# Substitutions in a minibinder against MT3445

The target is the uncharacterized methyltransferase MT3445 from Mycobacterium tuberculosis.

Target sequence: MTCSRRDMSLSFGSAVGAYERGRPSYPPEAIDWLLPAAARRVLDLGAGTGKLTTRLVERGLDVVAVDPIPEMLDVLRAALPQTVALLGTAEEIPLDDNSVDAVLVAQAWHWVDPARAIPEVARVLRPGGRLGLVWNTRDERLGWVRELGEIIGRDGDPVRDRVTLPEPFTTVQRHQVEWTNYLTPQALIDLVASRSYCITSPAQVRTKTLDRVRQLLATHPALANSNGLALPYVTVCVRATLA

Starting binder sequence: MSSVEVFDEFIEKAKKKFPNFDFDSISDRIKEAKEFFKEEYGDLPPKEILEILKKYFFFNFGMPPNVD

Here is the predicted structure of the unmutated complex.
């Protein structure tokens, strides 16, 4: 796919599908850790296309999805037509006071303004409710994974370096789940091509990026003569309780 | 207002809007994007450059498009 000036200007909605294909899901162990044991109604805040929302619905929870981007919600509603999906931000949540048992934020907390979002999350949570934050990150302790990140970019912000959860939240706890995404070299190239690369980059930048990935896969000592790749991830979780 | 000035102003506003995000972690990619915008969109009106910037940063970094 060639990313042109016209494509950049006119096709934001069609680009959302490619964005979605590049995102990993969340391991069940992370979701179990984030949710209160007795949770019944949960807000997926910054739900995007519904990758986390789907996992919550599968657990039989009453899920409300909120995202500021209408095109994301269009994809979410198509996938989850029975789920309540509302346009809104973390800084102005379209829910009543004391209406949910947990608020979960996947891949998005580093984009909120915490001075505004913390009071809003506290407002919509029932007493004793939980805020849960989760990120998938590629495990760059492995050299080839770090080199891949240098080529294709990172989502940014490892949670433990930048995030604090102030009053009225207490009992801040952290957890990590290590897991591996197994894929072929071609599947990795296809995944890179289908992510943000194809949507937003001109053809020459896209070709250069894909060539750099191919070069990495062909020449890195850890990957030579491999039909399969073990791409390690760390899912980083933070949870806190409304006092 | 030049495309470079629109780009730089966008980055400054984004840094103020999203204080939790580590912009240093993507600094090399911001530099690449700046050169790309200069070459491809240098002749566009500032409003059009801004809308393309919002889409570019959303799809490349997940940045919400509500930067003023």
């Amino acid at each position: 796919m060639t990313c042109s000036r016209r494509d950049m200007s006119l096709s934001f909605g069609s680009a959302v599908g490619a964005y979605e294909r590049g995102r990993p899901s969340y391991p069940p162990e992370a979701i179990d850790w984030l949710l209160p044991a007795a949770a019944r109604r949960v807000l997926d805040l910054g739900a995007g296309t519904g990758k986390l929302t789907t996992r919550l619905v599968e657990r039989g929870l009453d899920v409300v999805a909120v995202d500021p981007i209408p095109e994301m919600l269009d994809v979410l509603r198509a996938a989850l037509p029975q789920t309540v999906a509302l346009l809104g931000t973390a800084e102005e949540i379209p829910l009543d006071d004391n209406s949910v048992d947990a608020v979960l934020v996947a891949q998005a907390w580093h984009w909120v303004d915490p001075a505004r979002a913390i009071p809003e999350v506290a407002r919509v949570l029932r007493p004793g409710g939980r805020l849960g934050l989760v990120w998938n990150t590629r495990d760059e302790r492995l050299g080839w994974v770090r080199e891949l990140g240098e080529i294709i970019g990172r989502d940014g912000d490892p949670v433990r370096d930048r995030v604090t959860l102030p009053e009225p939240f207490t009992t801040v706890q952290r957890h990590q789940v290590e897991w591996t995404n197994y894929l072929t070299p071609q599947a990795l190239i296809d995944l890179v091509a289908s992510r943000s690369y194809c949507i937003t980059s001109p053809a020459q930048v896209r070709t250069k990026t894909l060539d750099r990935v191919r070069q990495l896969l062909a020449t890195h000592p850890a990957l030579a003569n491999s039909n399969g790749l073990a791409l390690p991830y760390v899912t980083v979780c933070v949870r806190a309780t409304l006092a | 207002m030049s495309s470079v000035e629109v780009f730089d102003e966008f980055i400054e506003k984004a840094k103020k809007k999203f204080p939790n995000f580590d912009f240093d972690s993507i600094s090399d990619r911001i530099k690449e994007a700046k050169e790309f915008f200069k070459e491809e969109y240098g002749d566009l009106p500032p409003k059009e450059i801004l809308e393309i910037l919002k889409k570019y940063f959303f799809f490349n970094f997940g940045m919400p498009p509500n930067v003023d």

All structures and effects here are computed rather than measured, with each effect reflecting how a structure prediction model scores the interface.

## Trial 1: Asp22Glu

Asp22Glu scores level with the starting binder, which remains the parent sequence. This loop position keeps its salt bridge to target Arg162. The longer glutamate reaches target Val159 but also approaches the negatively charged Asp157, so gain and cost may cancel.

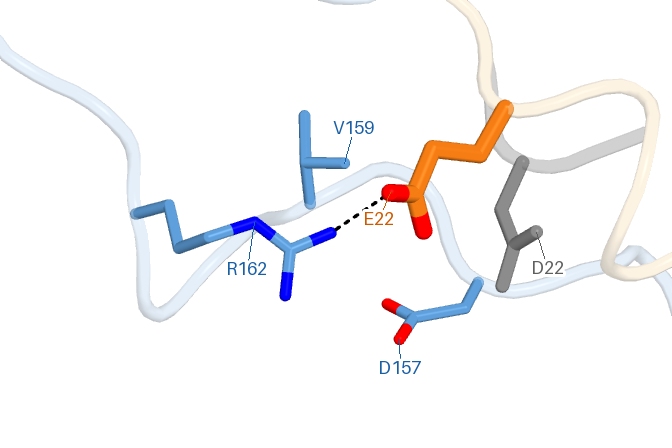
Asp22Glu, with the old side chain gray, the new one orange, and target Asp157, Val159 and Arg162 blue. Only one of the repeated predictions is pictured each time, with dashes for its possible hydrogen bonds; some don't hold up in repeat predictions, and the text doesn't count them.

## Trial 2: Met63Trp/Pro65Met

Met63Trp/Pro65Met is predicted to impair binding and is dropped. In the parent sequence, these loop residues rest against target Trp111 and Ile69, respectively. Neither replacement can be placed reliably, so the contacts cannot tell us which is responsible.

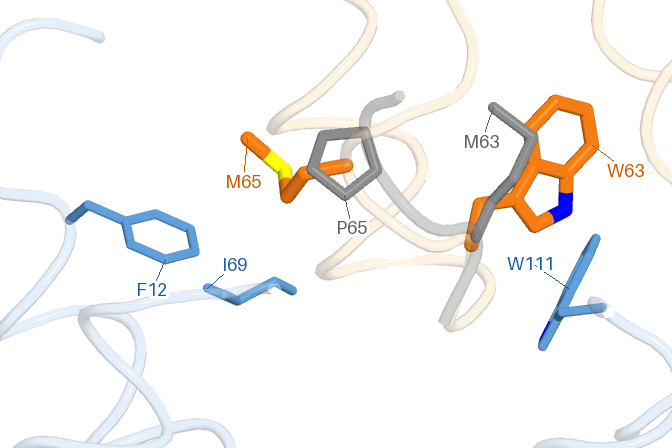
Met63Trp/Pro65Met beside target Phe12, Ile69 and Trp111.

## Trial 3: Phe61Val

Phe61Val leaves predicted binding essentially unchanged and is not kept. The phenylalanine, in binder helix 3, only grazes target Trp111, whereas valine packs against it. Lost hydrogen bonds to the target backbone at Trp109 and His110 may offset that gain.

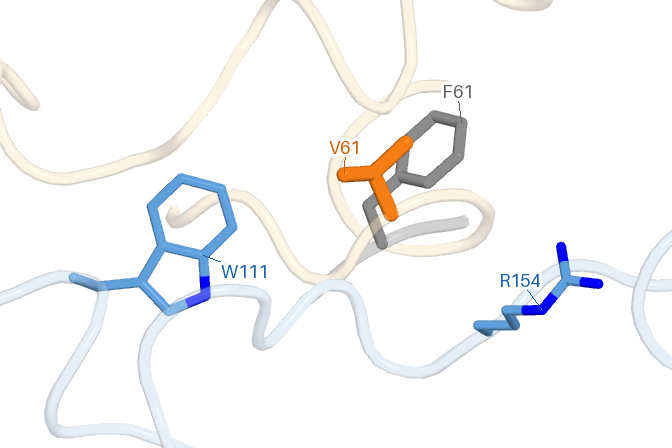
Phe61Val with target Trp111 and Arg154.

## Trial 4: Phe36Tyr

Phe36Tyr scores slightly above the parent sequence and is carried forward. The ring, in binder helix 2, still lies against target Pro202 and now also meets Thr200. Its added hydroxyl hydrogen-bonds to the Thr200 backbone, though these contacts need not be the cause of so small a gain.

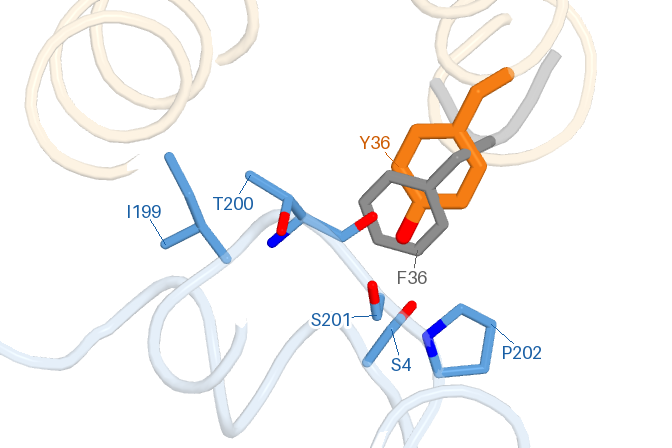
Phe36Tyr near target Thr200, Ser201 and Pro202.

## Trial 5: Tyr36Leu

Tyr36Leu makes no appreciable difference to the score, so tyrosine stays. Leucine retains target Pro202 but gives up both the packing and the hydrogen bond at Thr200. That suggests the bond is dispensable and a nonpolar contact with the proline suffices.

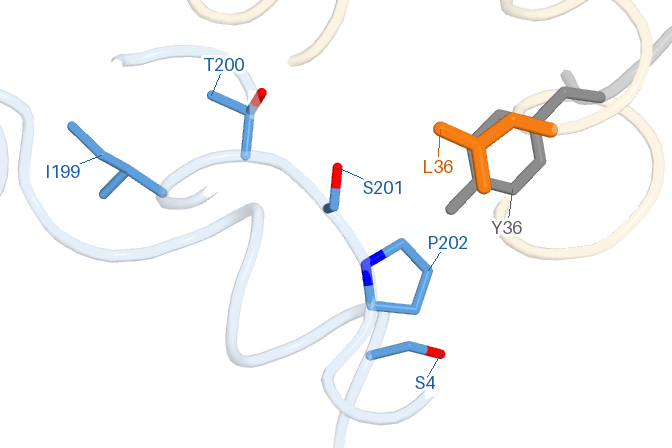
Tyr36Leu near target Thr200, Ser201 and Pro202.

## Trial 6: Asn20Leu/Ile26Ser

Asn20Leu/Ile26Ser is predicted to improve binding, and both substitutions enter the parent sequence. Binder loop position 20 trades a hydrogen bond to the backbone of target Trp109 for packing against that residue, while keeping His110 and Pro114. These ring-bearing neighbors plausibly suit a hydrophobic side chain. Binder position 26 has no persistent target contact in either form, but this trial alone cannot divide the credit.

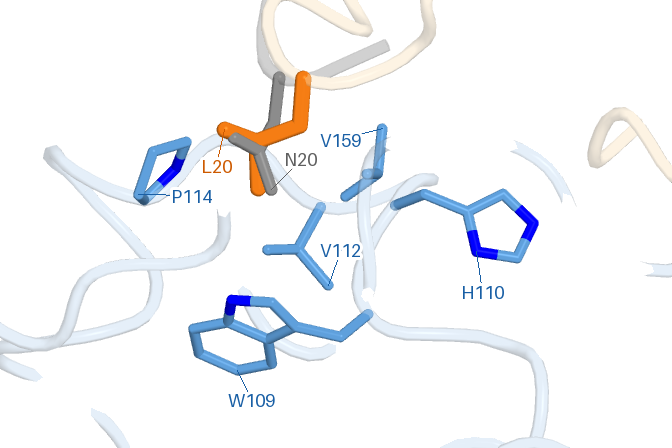
Asn20Leu among target Trp109, His110 and Pro114.

## Trial 7: Leu20Met

Leu20Met scores below the parent sequence and is rejected. Methionine touches the same target residues and adds Val159, so its own contacts do not explain the decline. Its flexible chain may cost more to order, and elsewhere binder Phe58 loses target Ile69.

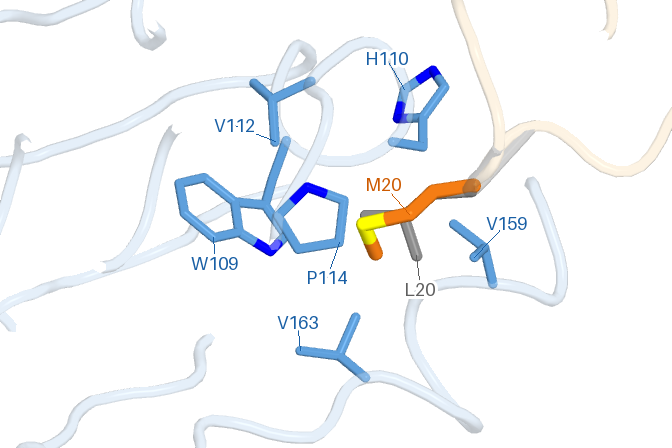
Leu20Met with target Trp109, His110, Pro114 and Val159.

## Trial 8: Phe58Met/Met63Val

With Phe58Met/Met63Val, the score falls far below that of the parent sequence, and the pair is discarded. In binder helix 3, Phe58 spans target Phe12, Ile69 and Met72, while methionine retains only Phe12. Valine at binder position 63 still meets target Trp111. Poorer coverage of the hydrophobic patch is a likely cause, although neither substitution is tested alone.

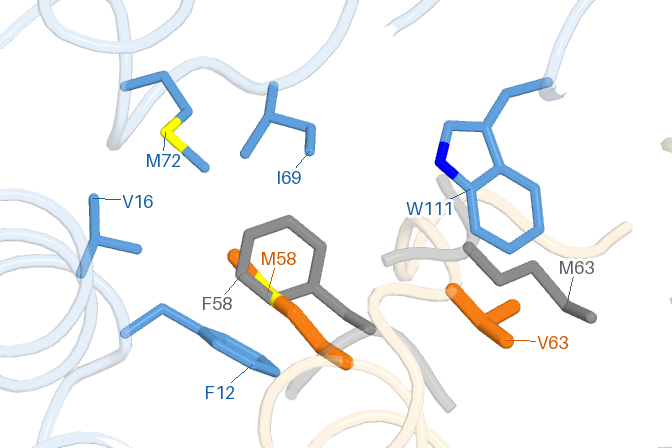
Phe58Met/Met63Val with target Phe12, Ile69, Met72 and Trp111.

## Trial 9: Tyr41Asp/Pro64Val

Tyr41Asp/Pro64Val is predicted to impair binding severely and is dropped. In the parent sequence, Tyr41 of helix 2 hydrogen-bonds to the backbone of target Ile199, and Pro64 rests on target Trp111. The model is unsure where either replacement sits. Losing tyrosine's reach or proline's restraint on the loop could each matter.

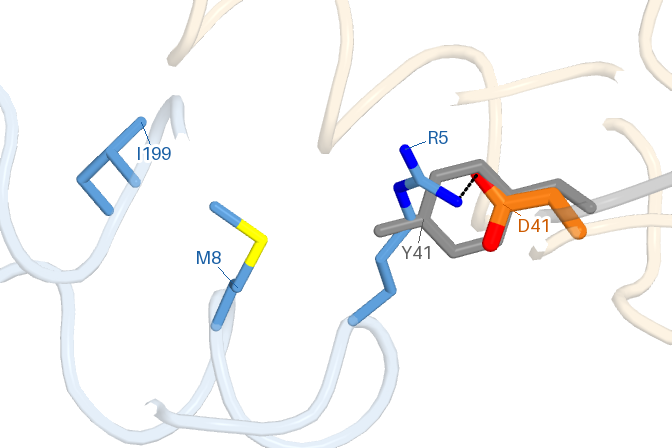
Tyr41Asp near target Arg5, Met8 and Ile199.

## Trial 10: Phe21Tyr

Phe21Tyr edges slightly above the parent sequence in score and is adopted. Either loop residue packs against target His110 and Trp111 and makes a main-chain hydrogen bond with His110, so there is no obvious local explanation. Farther away, binder Phe59 gains target Tyr19, while binder Tyr36 loses its hydrogen bond to target Thr200.

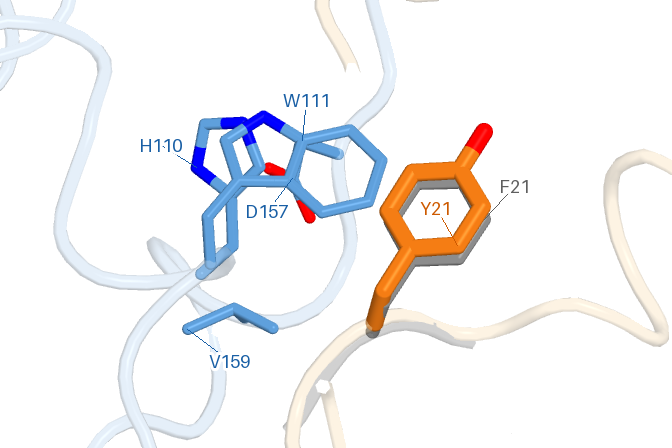
Phe21Tyr beside target His110, Trp111, Asp157 and Val159.

## Trial 11: Phe18Arg

Phe18Arg scores on a par with the parent sequence and is not retained. Arginine preserves this loop position's packing against target Trp111 and adds a hydrogen bond to its backbone. Its long aliphatic stem may stand in for the ring.

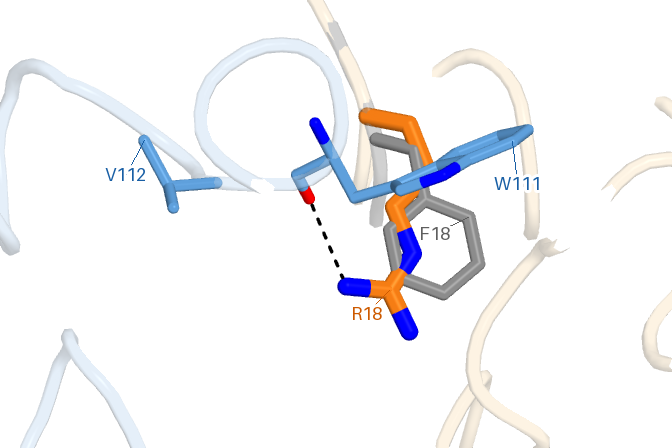
Phe18Arg beside target Trp111 and Val112.

## Trial 12: Pro65Phe

The prediction for Pro65Phe is impaired binding, so proline stays. Phenylalanine keeps target Ile69 and adds Phe12, but binder Tyr41 and Asp43 lose their hold on target Arg5. Proline's compact ring may set the loop's shape in a way that extra packing cannot replace.

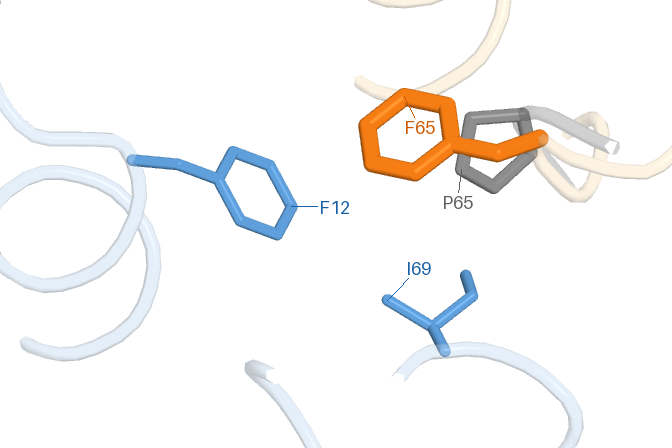
Pro65Phe with target Phe12 and Ile69.

## Trial 13: Leu20Met

Leu20Met, now alongside binder Tyr21, again scores below the parent sequence and is rejected. Methionine once more adds target Val159 to leucine's contacts. The distant losses differ this time, which points toward side-chain shape or flexibility as the common cause.

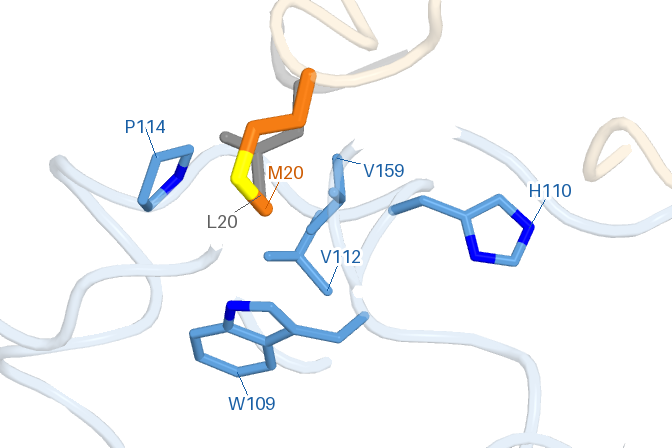
Leu20Met among target Trp109, His110, Pro114 and Val159.

## Trial 14: Leu20Asn

Leu20Asn scores far below the parent sequence, and leucine remains. Asparagine recovers the hydrogen bond to the backbone of target Trp109 but gives up packing against that residue. This reversion isolates leucine's value, and suggests the bond does not repay the cost of stripping water from an amide.

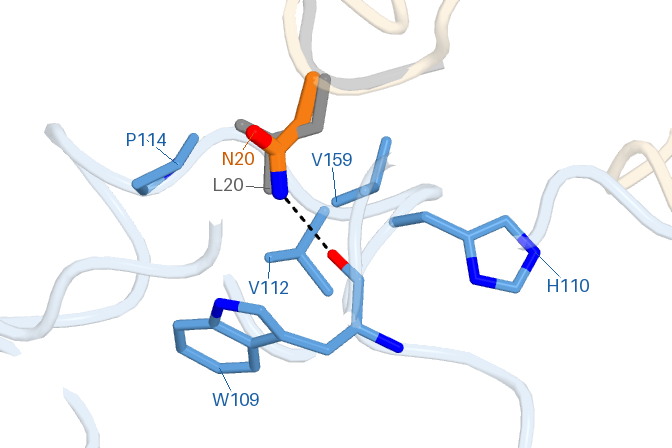
Leu20Asn among target Trp109, His110 and Pro114.

## Trial 15: Lys55Met/Phe59Leu

Lys55Met/Phe59Leu has little effect on predicted binding and is not adopted. In binder helix 3, methionine keeps target Phe12 and exchanges lysine's hydrogen bonds to the Met8 and Leu10 backbone for packing against Met8 and Ile199. Leucine keeps target Ala15 and gains Ile199, but loses Phe12, Val16 and Tyr19. The new nonpolar contacts may balance the losses.

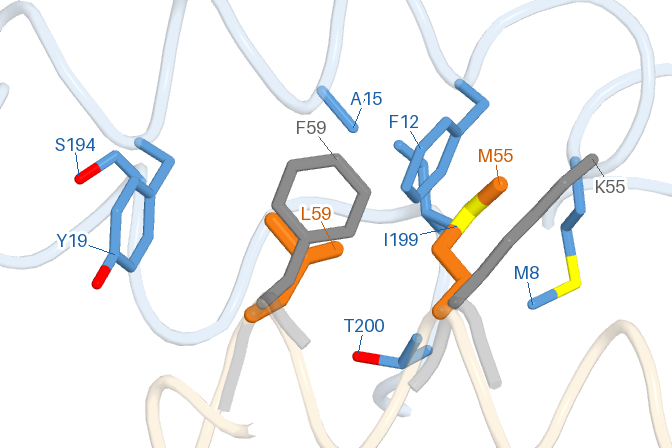
Lys55Met/Phe59Leu with target Met8, Phe12, Ala15, Tyr19 and Ile199.

## Trial 16: Ser26Ile

Ser26Ile scores about the same as the parent sequence, so serine stays. Neither side chain at this helix 2 position engages the target consistently. Together with trial 14, this assigns the gain in trial 6 to Asn20Leu.

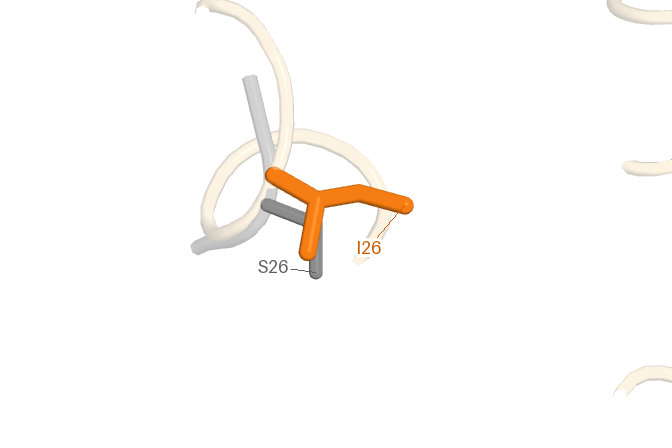
Ser26Ile, with no target residue near enough to be drawn.

## What the target wants from a binder

The best design carries Asn20Leu/Phe21Tyr/Ile26Ser/Phe36Tyr. It scores far above the starting binder, and its interface is modelled with moderate confidence.

Final binder sequence: MSSVEVFDEFIEKAKKKFPLYDFDSSSDRIKEAKEYFKEEYGDLPPKEILEILKKYFFFNFGMPPNVD

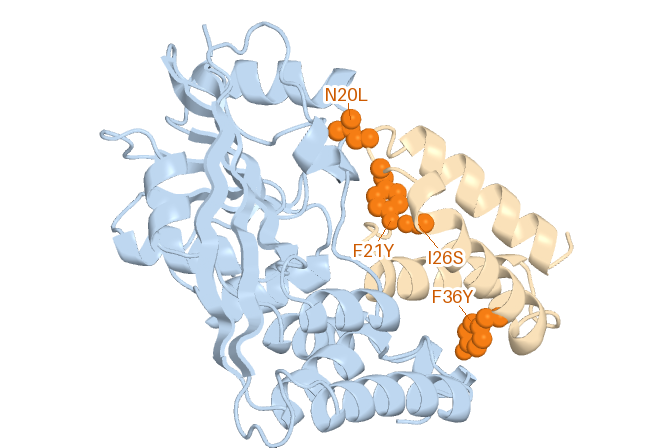
The final complex, with the target pale blue, the binder pale orange and the side chains that differ from the start as orange spheres.

The predictions most clearly favor leucine at binder position 20, a branched hydrophobic side chain against target Trp109, His110 and Pro114. Tyrosine is slightly preferred to phenylalanine at binder position 21, against target His110 and Trp111, and at binder position 36, where leucine serves about as well against target Pro202.

They also favor keeping binder Phe58 over target Phe12, Ile69 and Met72, binder Tyr41 near target Arg5, and the binder's Met63, Pro64 and Pro65 loop against target Trp111 and Ile69. Except for Pro65, that evidence comes only from paired substitutions. Binder positions 18, 22, 26 and 61, and 55 with 59, tolerate the replacements tried.

On these predictions, the choices to avoid in the binder are polar asparagine or flexible methionine at position 20, a bulky ring at 65, and probably the loss of the ring at 58. An added hydrogen bond or contact is not by itself a reason to expect tighter binding.